Interviewer: An arginine juts from a loop of our target, a phage head morphogenesis domain-containing protein from Comamonas, and meets both helices of a minibinder.

The target sequence: MFGLKKFFTKLVSTDEQASAEELPNQMPTVKVDKSRLTPAVKAQLKKDIASFAEIGKKNEAKVLATALEALNRGRDMAHLSSGLMTIDGMPKNCAHRITRLLVNRADVIMTVEHRLTLGMSEAKWIYAKAPCMHDPTNPSKADIKRDAAHSALDGKTFDIAKGMVVDGVATWPGFDEGCKCVSRTILPD

The starting binder: MSRRQRKIRRRIRATVRFLDARQRRFQAFLARPDGHSEDDFRGFNRDDQRLNRAHAALLRAIARE

In silico complex, binder last:
Amino acid sequence: MFGLKKFFTKLVSTDEQASAEELPNQMPTVKVDKSRLTPAVKAQLKKDIASFAEIGKKNEAKVLATALEALNRGRDMAHLSSGLMTIDGMPKNCAHRITRLLVNRADVIMTVEHRLTLGMSEAKWIYAKAPCMHDPTNPSKADIKRDAAHSALDGKTFDIAKGMVVDGVATWPGFDEGCKCVSRTILPD
Amino acid sequence: MSRRQRKIRRRIRATVRFLDARQRRFQAFLARPDGHSEDDFRGFNRDDQRLNRAHAALLRAIARE
Repeated sequence: MFGLKKFFTKLVSTDEQASAEELPNQMPTVKVDKSRLTPAVKAQLKKDIASFAEIGKKNEAKVLATALEALNRGRDMAHLSSGLMTIDGMPKNCAHRITRLLVNRADVIMTVEHRLTLGMSEAKWIYAKAPCMHDPTNPSKADIKRDAAHSALDGKTFDIAKGMVVDGVATWPGFDEGCKCVSRTILPD
Repeated sequence: MSRRQRKIRRRIRATVRFLDARQRRFQAFLARPDGHSEDDFRGFNRDDQRLNRAHAALLRAIARE
């Protein structure tokens, strides 16, 4: 469980610089606060970076710094993708795929932590109309298994801090590679 | 519930709805079968910055209450 209940005051009181309008019936856009790059976000990025054979061991710290900067810029995937190609010299398609994975998994954690900071505790799992598959036209066995398992979670309420246990492992909508699920936060009365 | 408490509650609820929509927008982008070029990343980020500004204003408003 993340101990983030005290985080709200720090998140609000630092680095926020946005104006108050953009949408008539919704609040305006904000810049990402550096304080949301928590130890949990950094730990996940380190783990994921280490899992890619395409990222050389000697470059992992530099890739991590680039990924953190991309997140600090508000999901600046072009910055991270360019960094991967420059630092490790990997093909562009590989850099794009790794960029999507790194940014998405970090963003899921940041979203979980932010909801908890706002006092939310439960959300509904939403299976999107797009299958949880890398390529729906030629799915792997892992894709078929993930899609079936995540489809079965549609409409179920889960504890935001704990996620849902799938195949013995806690996960969240959008977290697993290829997962296209989202969630709807249950707002208290 | 006081008028101030109702105002804070409304702003927190708006922020949460914003976060849910933000995830849906990103997942929809990631789910596209193509359109993940460098230019597509820049286009996504450009639009995303508008949402980020609204989020900061929301958080600032909540803190002032």

What surrounds that arginine?

Designer: It is the target's R75, flanked by the binder's R22, F26, F44 and D48. Binder helix 1 runs along the target's H114, L118 and the strand from V182 to T185, while helix 2 reaches M77 and H96. Every structure and outcome here is computed, with no affinity measurement behind it.

Interviewer: If we introduce H55W in helix 2, should we expect the binder to improve?

Designer: No, expect no meaningful change. H55 hydrogen-bonds to the target's H114. Tryptophan loses that bond but, in a shifted pose, lies against the target's L11, H114, T117 and L118. The broader contact may only repay the lost bond. The parent sequence, our best so far, keeps H55.

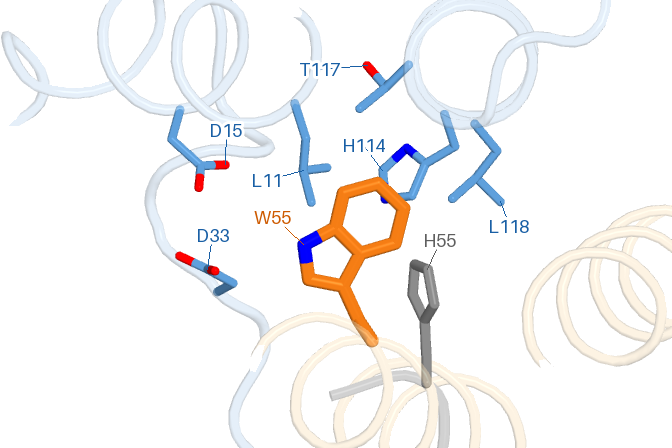
H55W near target L11, H114, T117 and L118, with the old binder overlaid on the new pose, the old side chain gray, the new one orange and target residues blue. Dashes in these pictures mark polar contacts in a single prediction; some don't hold up in repeat predictions, and the text doesn't count them.

Interviewer: Will T15E, in helix 1, let the binder engage the target more strongly?

Designer: Yes, more strongly, the prediction says. Threonine rests against the target's L118. Glutamate keeps that contact and reaches far enough to hydrogen-bond to the target's H114. The pose moves too, adding bonds from binder R22 to target T111 and binder N52 to target R36, so the benefit may not be purely local. T15E enters the parent sequence.

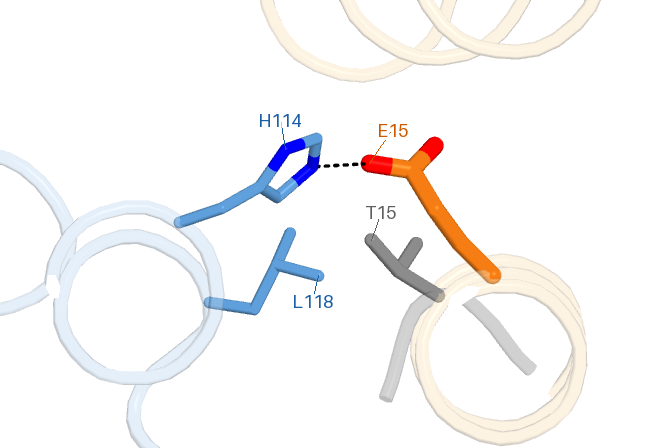
T15E beside target H114 and L118.

Interviewer: Judge the L58M variant: does binding to the target drop?

Designer: No, it is predicted to hold steady. L58, in helix 2, only grazes the target's L118, and methionine finds no lasting partner, so there is probably little at stake here. Binder H55 also lets go of target H114 at no evident cost. We keep leucine.

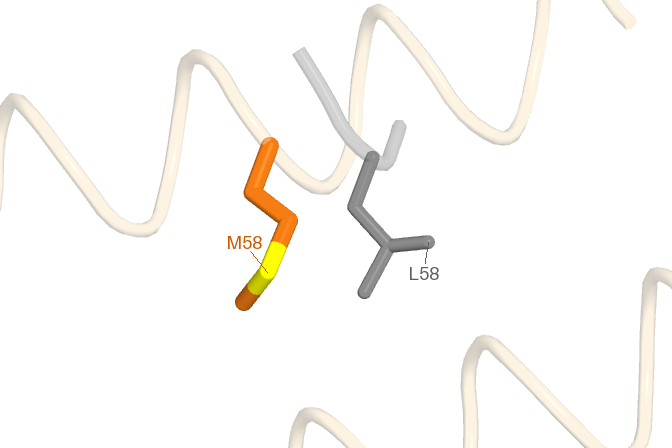
L58M with the old binder overlaid on the new pose and no target residue near enough to draw.

Interviewer: How is the thermodynamic favourability of binding affected by F26A?

Designer: It is essentially unaffected in the prediction. The F26 ring, on helix 1, nestles against the target's R75, M77, V103 and N104, whereas alanine just skims R75 and N104. The pose shifts, and binder R22 and Q27 gain hydrogen bonds to target R75 and C179. These might compensate, but the contacts don't really explain why so large a ring is dispensable. F26 stays.

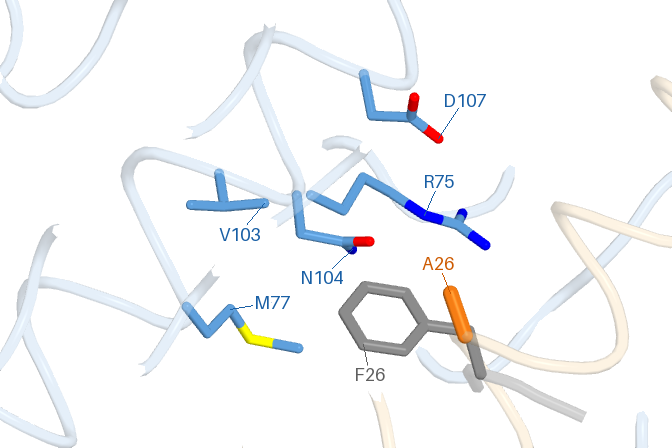
F26A among target R75, M77, V103, N104 and D107.

Interviewer: If we introduce Q5L, should we expect an improvement?

Designer: No, expect much the same binding. Near the start of helix 1, neither glutamine nor leucine holds a contact with the target, so the added hydrophobic surface seems to have nothing to bury against. The parent sequence is unchanged.

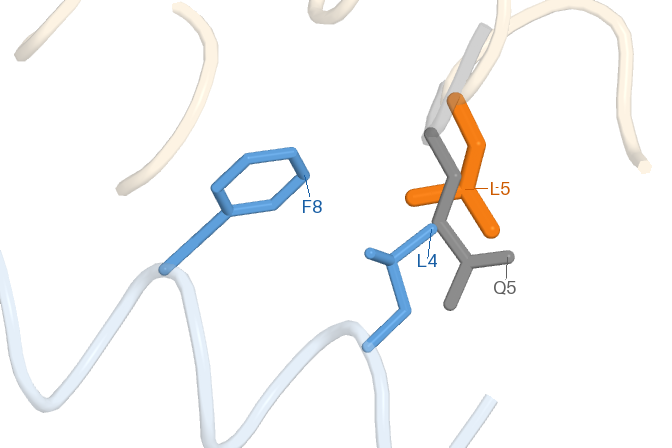
Q5L with target L4 and F8.

Interviewer: Will N45H+A56Q, both in helix 2, strengthen the interaction?

Designer: Yes, stronger binding is predicted. N45 meets the target's G74 through a backbone-to-backbone hydrogen bond. Histidine bonds to the backbone of both R73 and G74 and leans on D76, plausibly gripping that target loop better. Meanwhile, A56 sits against the target's V32, but glutamine only brushes V30. The pose shifts, and binder Q49 gains a bond to the V30 backbone. Neither substitution can take the credit alone, and both join the parent sequence.

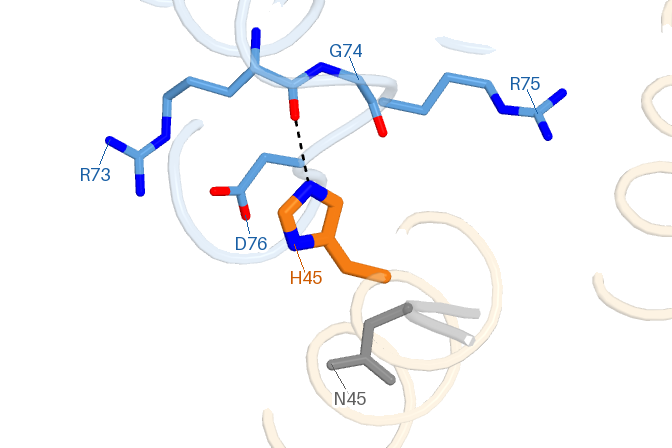
N45H beside target R73, G74, R75 and D76, with the old binder overlaid on the new pose.

Interviewer: Judge Q23L: does binding drop?

Designer: No, computed binding holds steady. From helix 1, Q23 hydrogen-bonds to the target's P173 backbone and to S183. Leucine cannot make those side-chain bonds, but fits against the target's V182 and S183. Burying nonpolar surface may be worth about as much here. We retain glutamine.

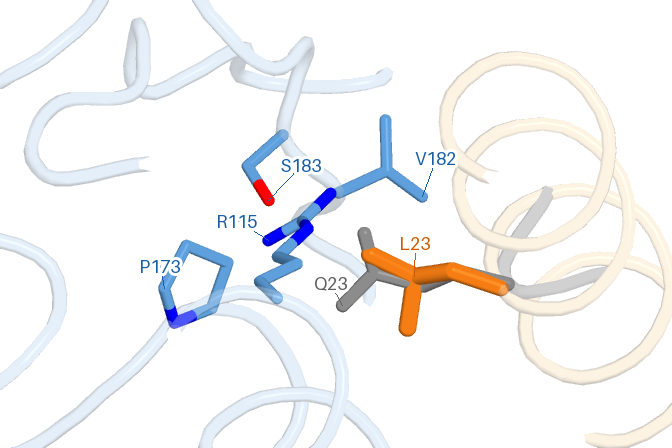
Q23L among target R115, P173, V182 and S183.

Interviewer: What does R22H do to the favourability of binding?

Designer: It is predicted to be unaffected. R22, in helix 1, forms a salt bridge with the target's D107 but sits beside the equally positive R75. Histidine gives up the bridge and hydrogen-bonds to R75 instead. An attraction and a repulsion disappear together, which may explain the even result. R22 remains.

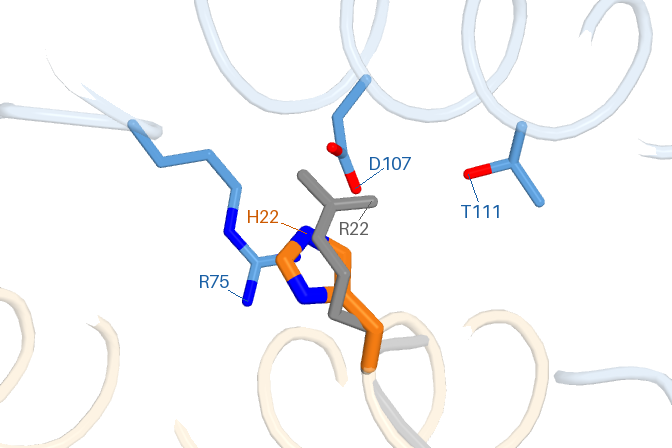
R22H near target R75, D107 and T111.

Interviewer: If we introduce R22M, should we expect the binder to improve?

Designer: No, again expect no meaningful change. Uncharged methionine loses both the bridge to target D107 and the repulsion from R75, leaving a hydrogen bond from its own backbone to R75. That suggests arginine contributes little on balance. The parent sequence stands.

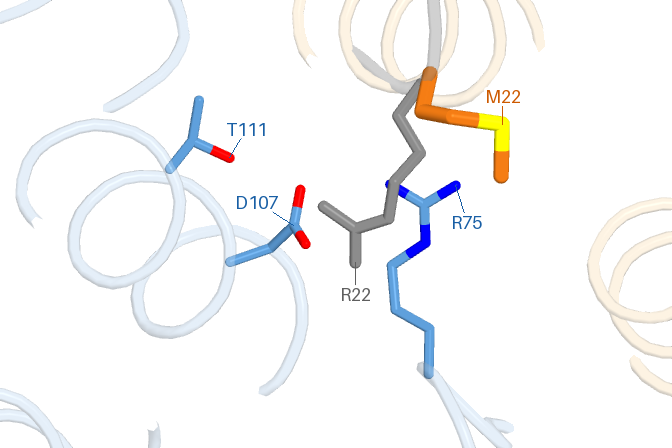
R22M near target R75, D107 and T111.

Interviewer: Will L30D+H36Q let the binder engage more strongly?

Designer: No, far less strongly, according to the prediction. L30, late in helix 1, lies against the target's R100 and N104. Aspartate instead forms a salt bridge with R75 and a hydrogen bond with N104. H36, in the binder's connecting loop, rests on target R100 and bonds through its backbone to H96, while glutamine holds nothing. The pose shifts and binder F26 leaves target M77. Losing the cover over R100 may outweigh the new salt bridge, though I can't divide the blame. Neither substitution is kept.

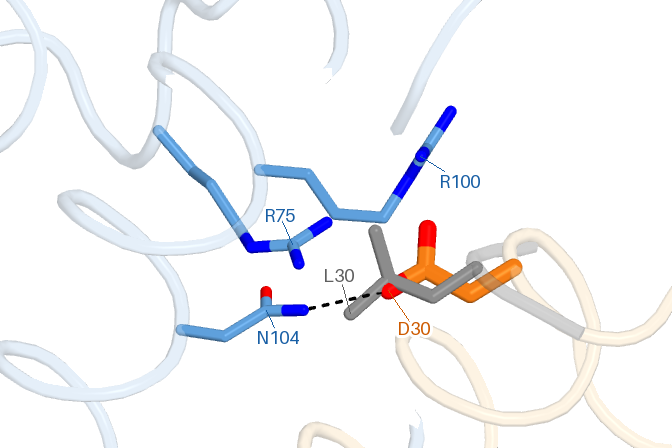
L30D with target R75, R100 and N104.

Interviewer: Judge I12Y+L19A, both in helix 1: does binding drop?

Designer: Yes, it drops in the prediction. I12 is at the fringe of the target's L118 and M120, and tyrosine settles against M120. L19 presses on the target's H114, whereas alanine loses that contact and offers a backbone bond to R115. Binder Q23 and E38 also lose bonds to target P173 and S81. Removing leucine may leave a gap, or tyrosine may be an awkward fit. We keep I12 and L19.

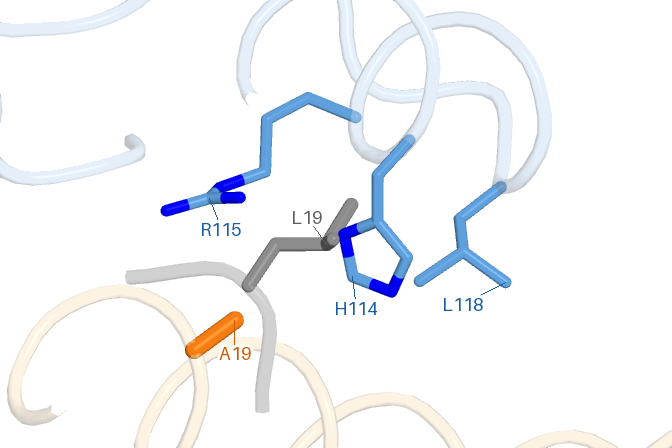
L19A beside target H114, R115 and L118.

Interviewer: How does R24M+Q49M affect the favourability of binding?

Designer: It is predicted to go down. At position 24 in helix 1, both side chains touch the target's V182. In helix 2, Q49 hydrogen-bonds to the backbone of target V30 and R73, while methionine merely rests on R73. Binder H45 also loses its bond to target G74. Exposed backbone suits an amide partner, so Q49M is a plausible cause, but R24M also removes a charge and isn't separately tested. Both are dropped.

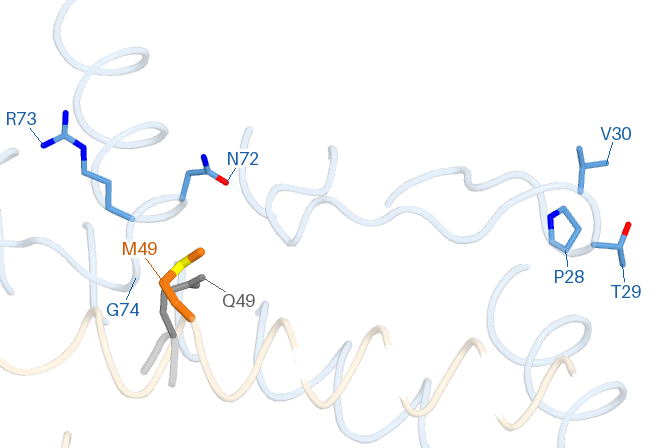
Q49M among target P28, T29, V30, N72, R73 and G74.

Interviewer: If we introduce R22D, should we expect an improvement?

Designer: No, expect about the same binding. Reversing the charge swaps the relationships: aspartate forms a salt bridge with the target's R75 but lies near the negative D107. Either charge apparently gains one neighbour's attraction at the price of the other's repulsion. Arginine stays.

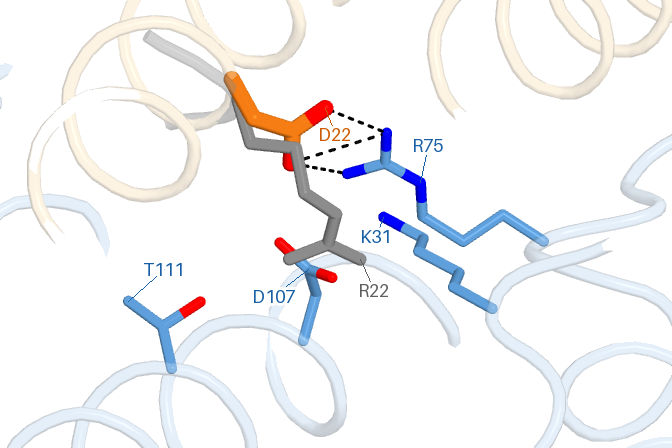
R22D near target K31, R75, D107 and T111.

Interviewer: Will R22S+H36D let the binder engage more strongly?

Designer: No, predicted binding is about as strong. Serine gives up the bridge to target D107 and hydrogen-bonds to R75. In the loop, D36 preserves the backbone bond to target H96 and replaces histidine's contact with R100 by a salt bridge. So histidine isn't essential in this pairing, perhaps because both target residues stay engaged. The parent sequence is unchanged.

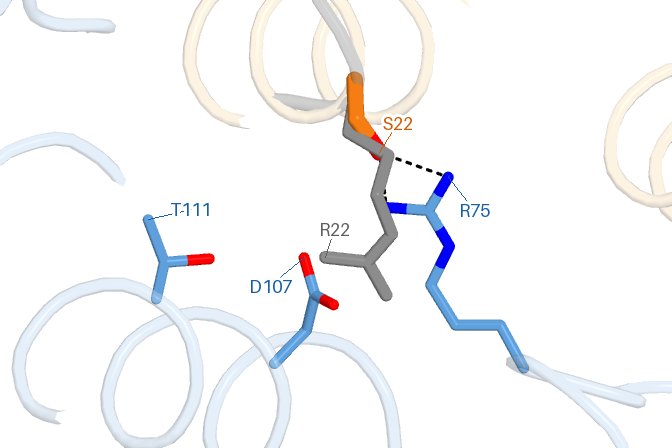
R22S near target R75, D107 and T111.

Interviewer: Judge E15I: does binding drop?

Designer: Yes, a drop is predicted. Both side chains touch the target's L118, and E15 no longer bonds to H114 in this parent sequence, so local contacts don't explain it. The pose shifts, and binder D20 loses its salt bridge to target R115. Isoleucine, like the original threonine, branches close to the backbone and lacks charge, so glutamate may better support the helix or its placement. E15 stays.

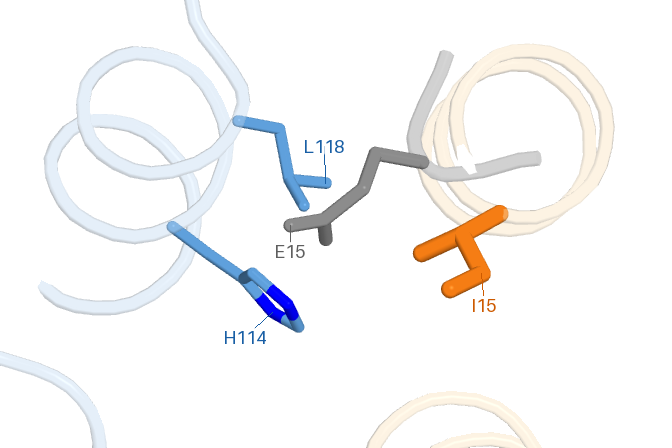
E15I beside target H114 and L118, with the old binder overlaid on the new pose.

Interviewer: Which design comes out best overall?

Designer: The one carrying T15E+N45H+A56Q. It is predicted to bind far better than the start, with a confidently modelled interface.

Its sequence: MSRRQRKIRRRIRAEVRFLDARQRRFQAFLARPDGHSEDDFRGFHRDDQRLNRAHQALLRAIARE

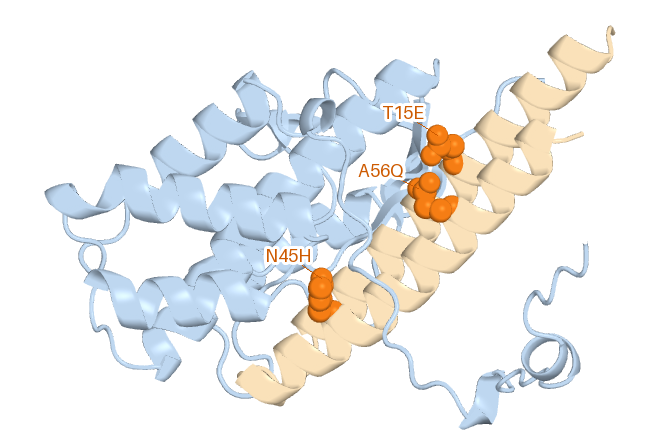
The whole final complex, with the target pale blue, the binder pale orange and side chains that differ from the start as orange spheres.

Interviewer: What does this target want from a binder?

Designer: On helix 1, the predictions favor glutamate at 15 over threonine or isoleucine. On helix 2, they favor H45 together with Q56, and keeping Q49, with H45 and Q49 bonding to the target's loop backbone. Leucines at 19 and 30, against target H114 and R100, look worth preserving, as does a residue at 36 that engages H96 and R100. Apart from position 15, that evidence comes from paired substitutions.

Other modelled supports are untested: binder V16 against target M120 and L187, D20 paired with R115, E38 bonded to S81 and H96, F41 and F44 against M77, and D48 paired with R75.

Binder positions 5, 22, 23, 26, 55 and 58 tolerate the substitutions tried, without predicted gain. The predictions argue against E15I, I12Y+L19A, R24M+Q49M and especially L30D+H36Q. Even a new salt bridge to the target's prominent R75 brings no predicted improvement in the variants that make one.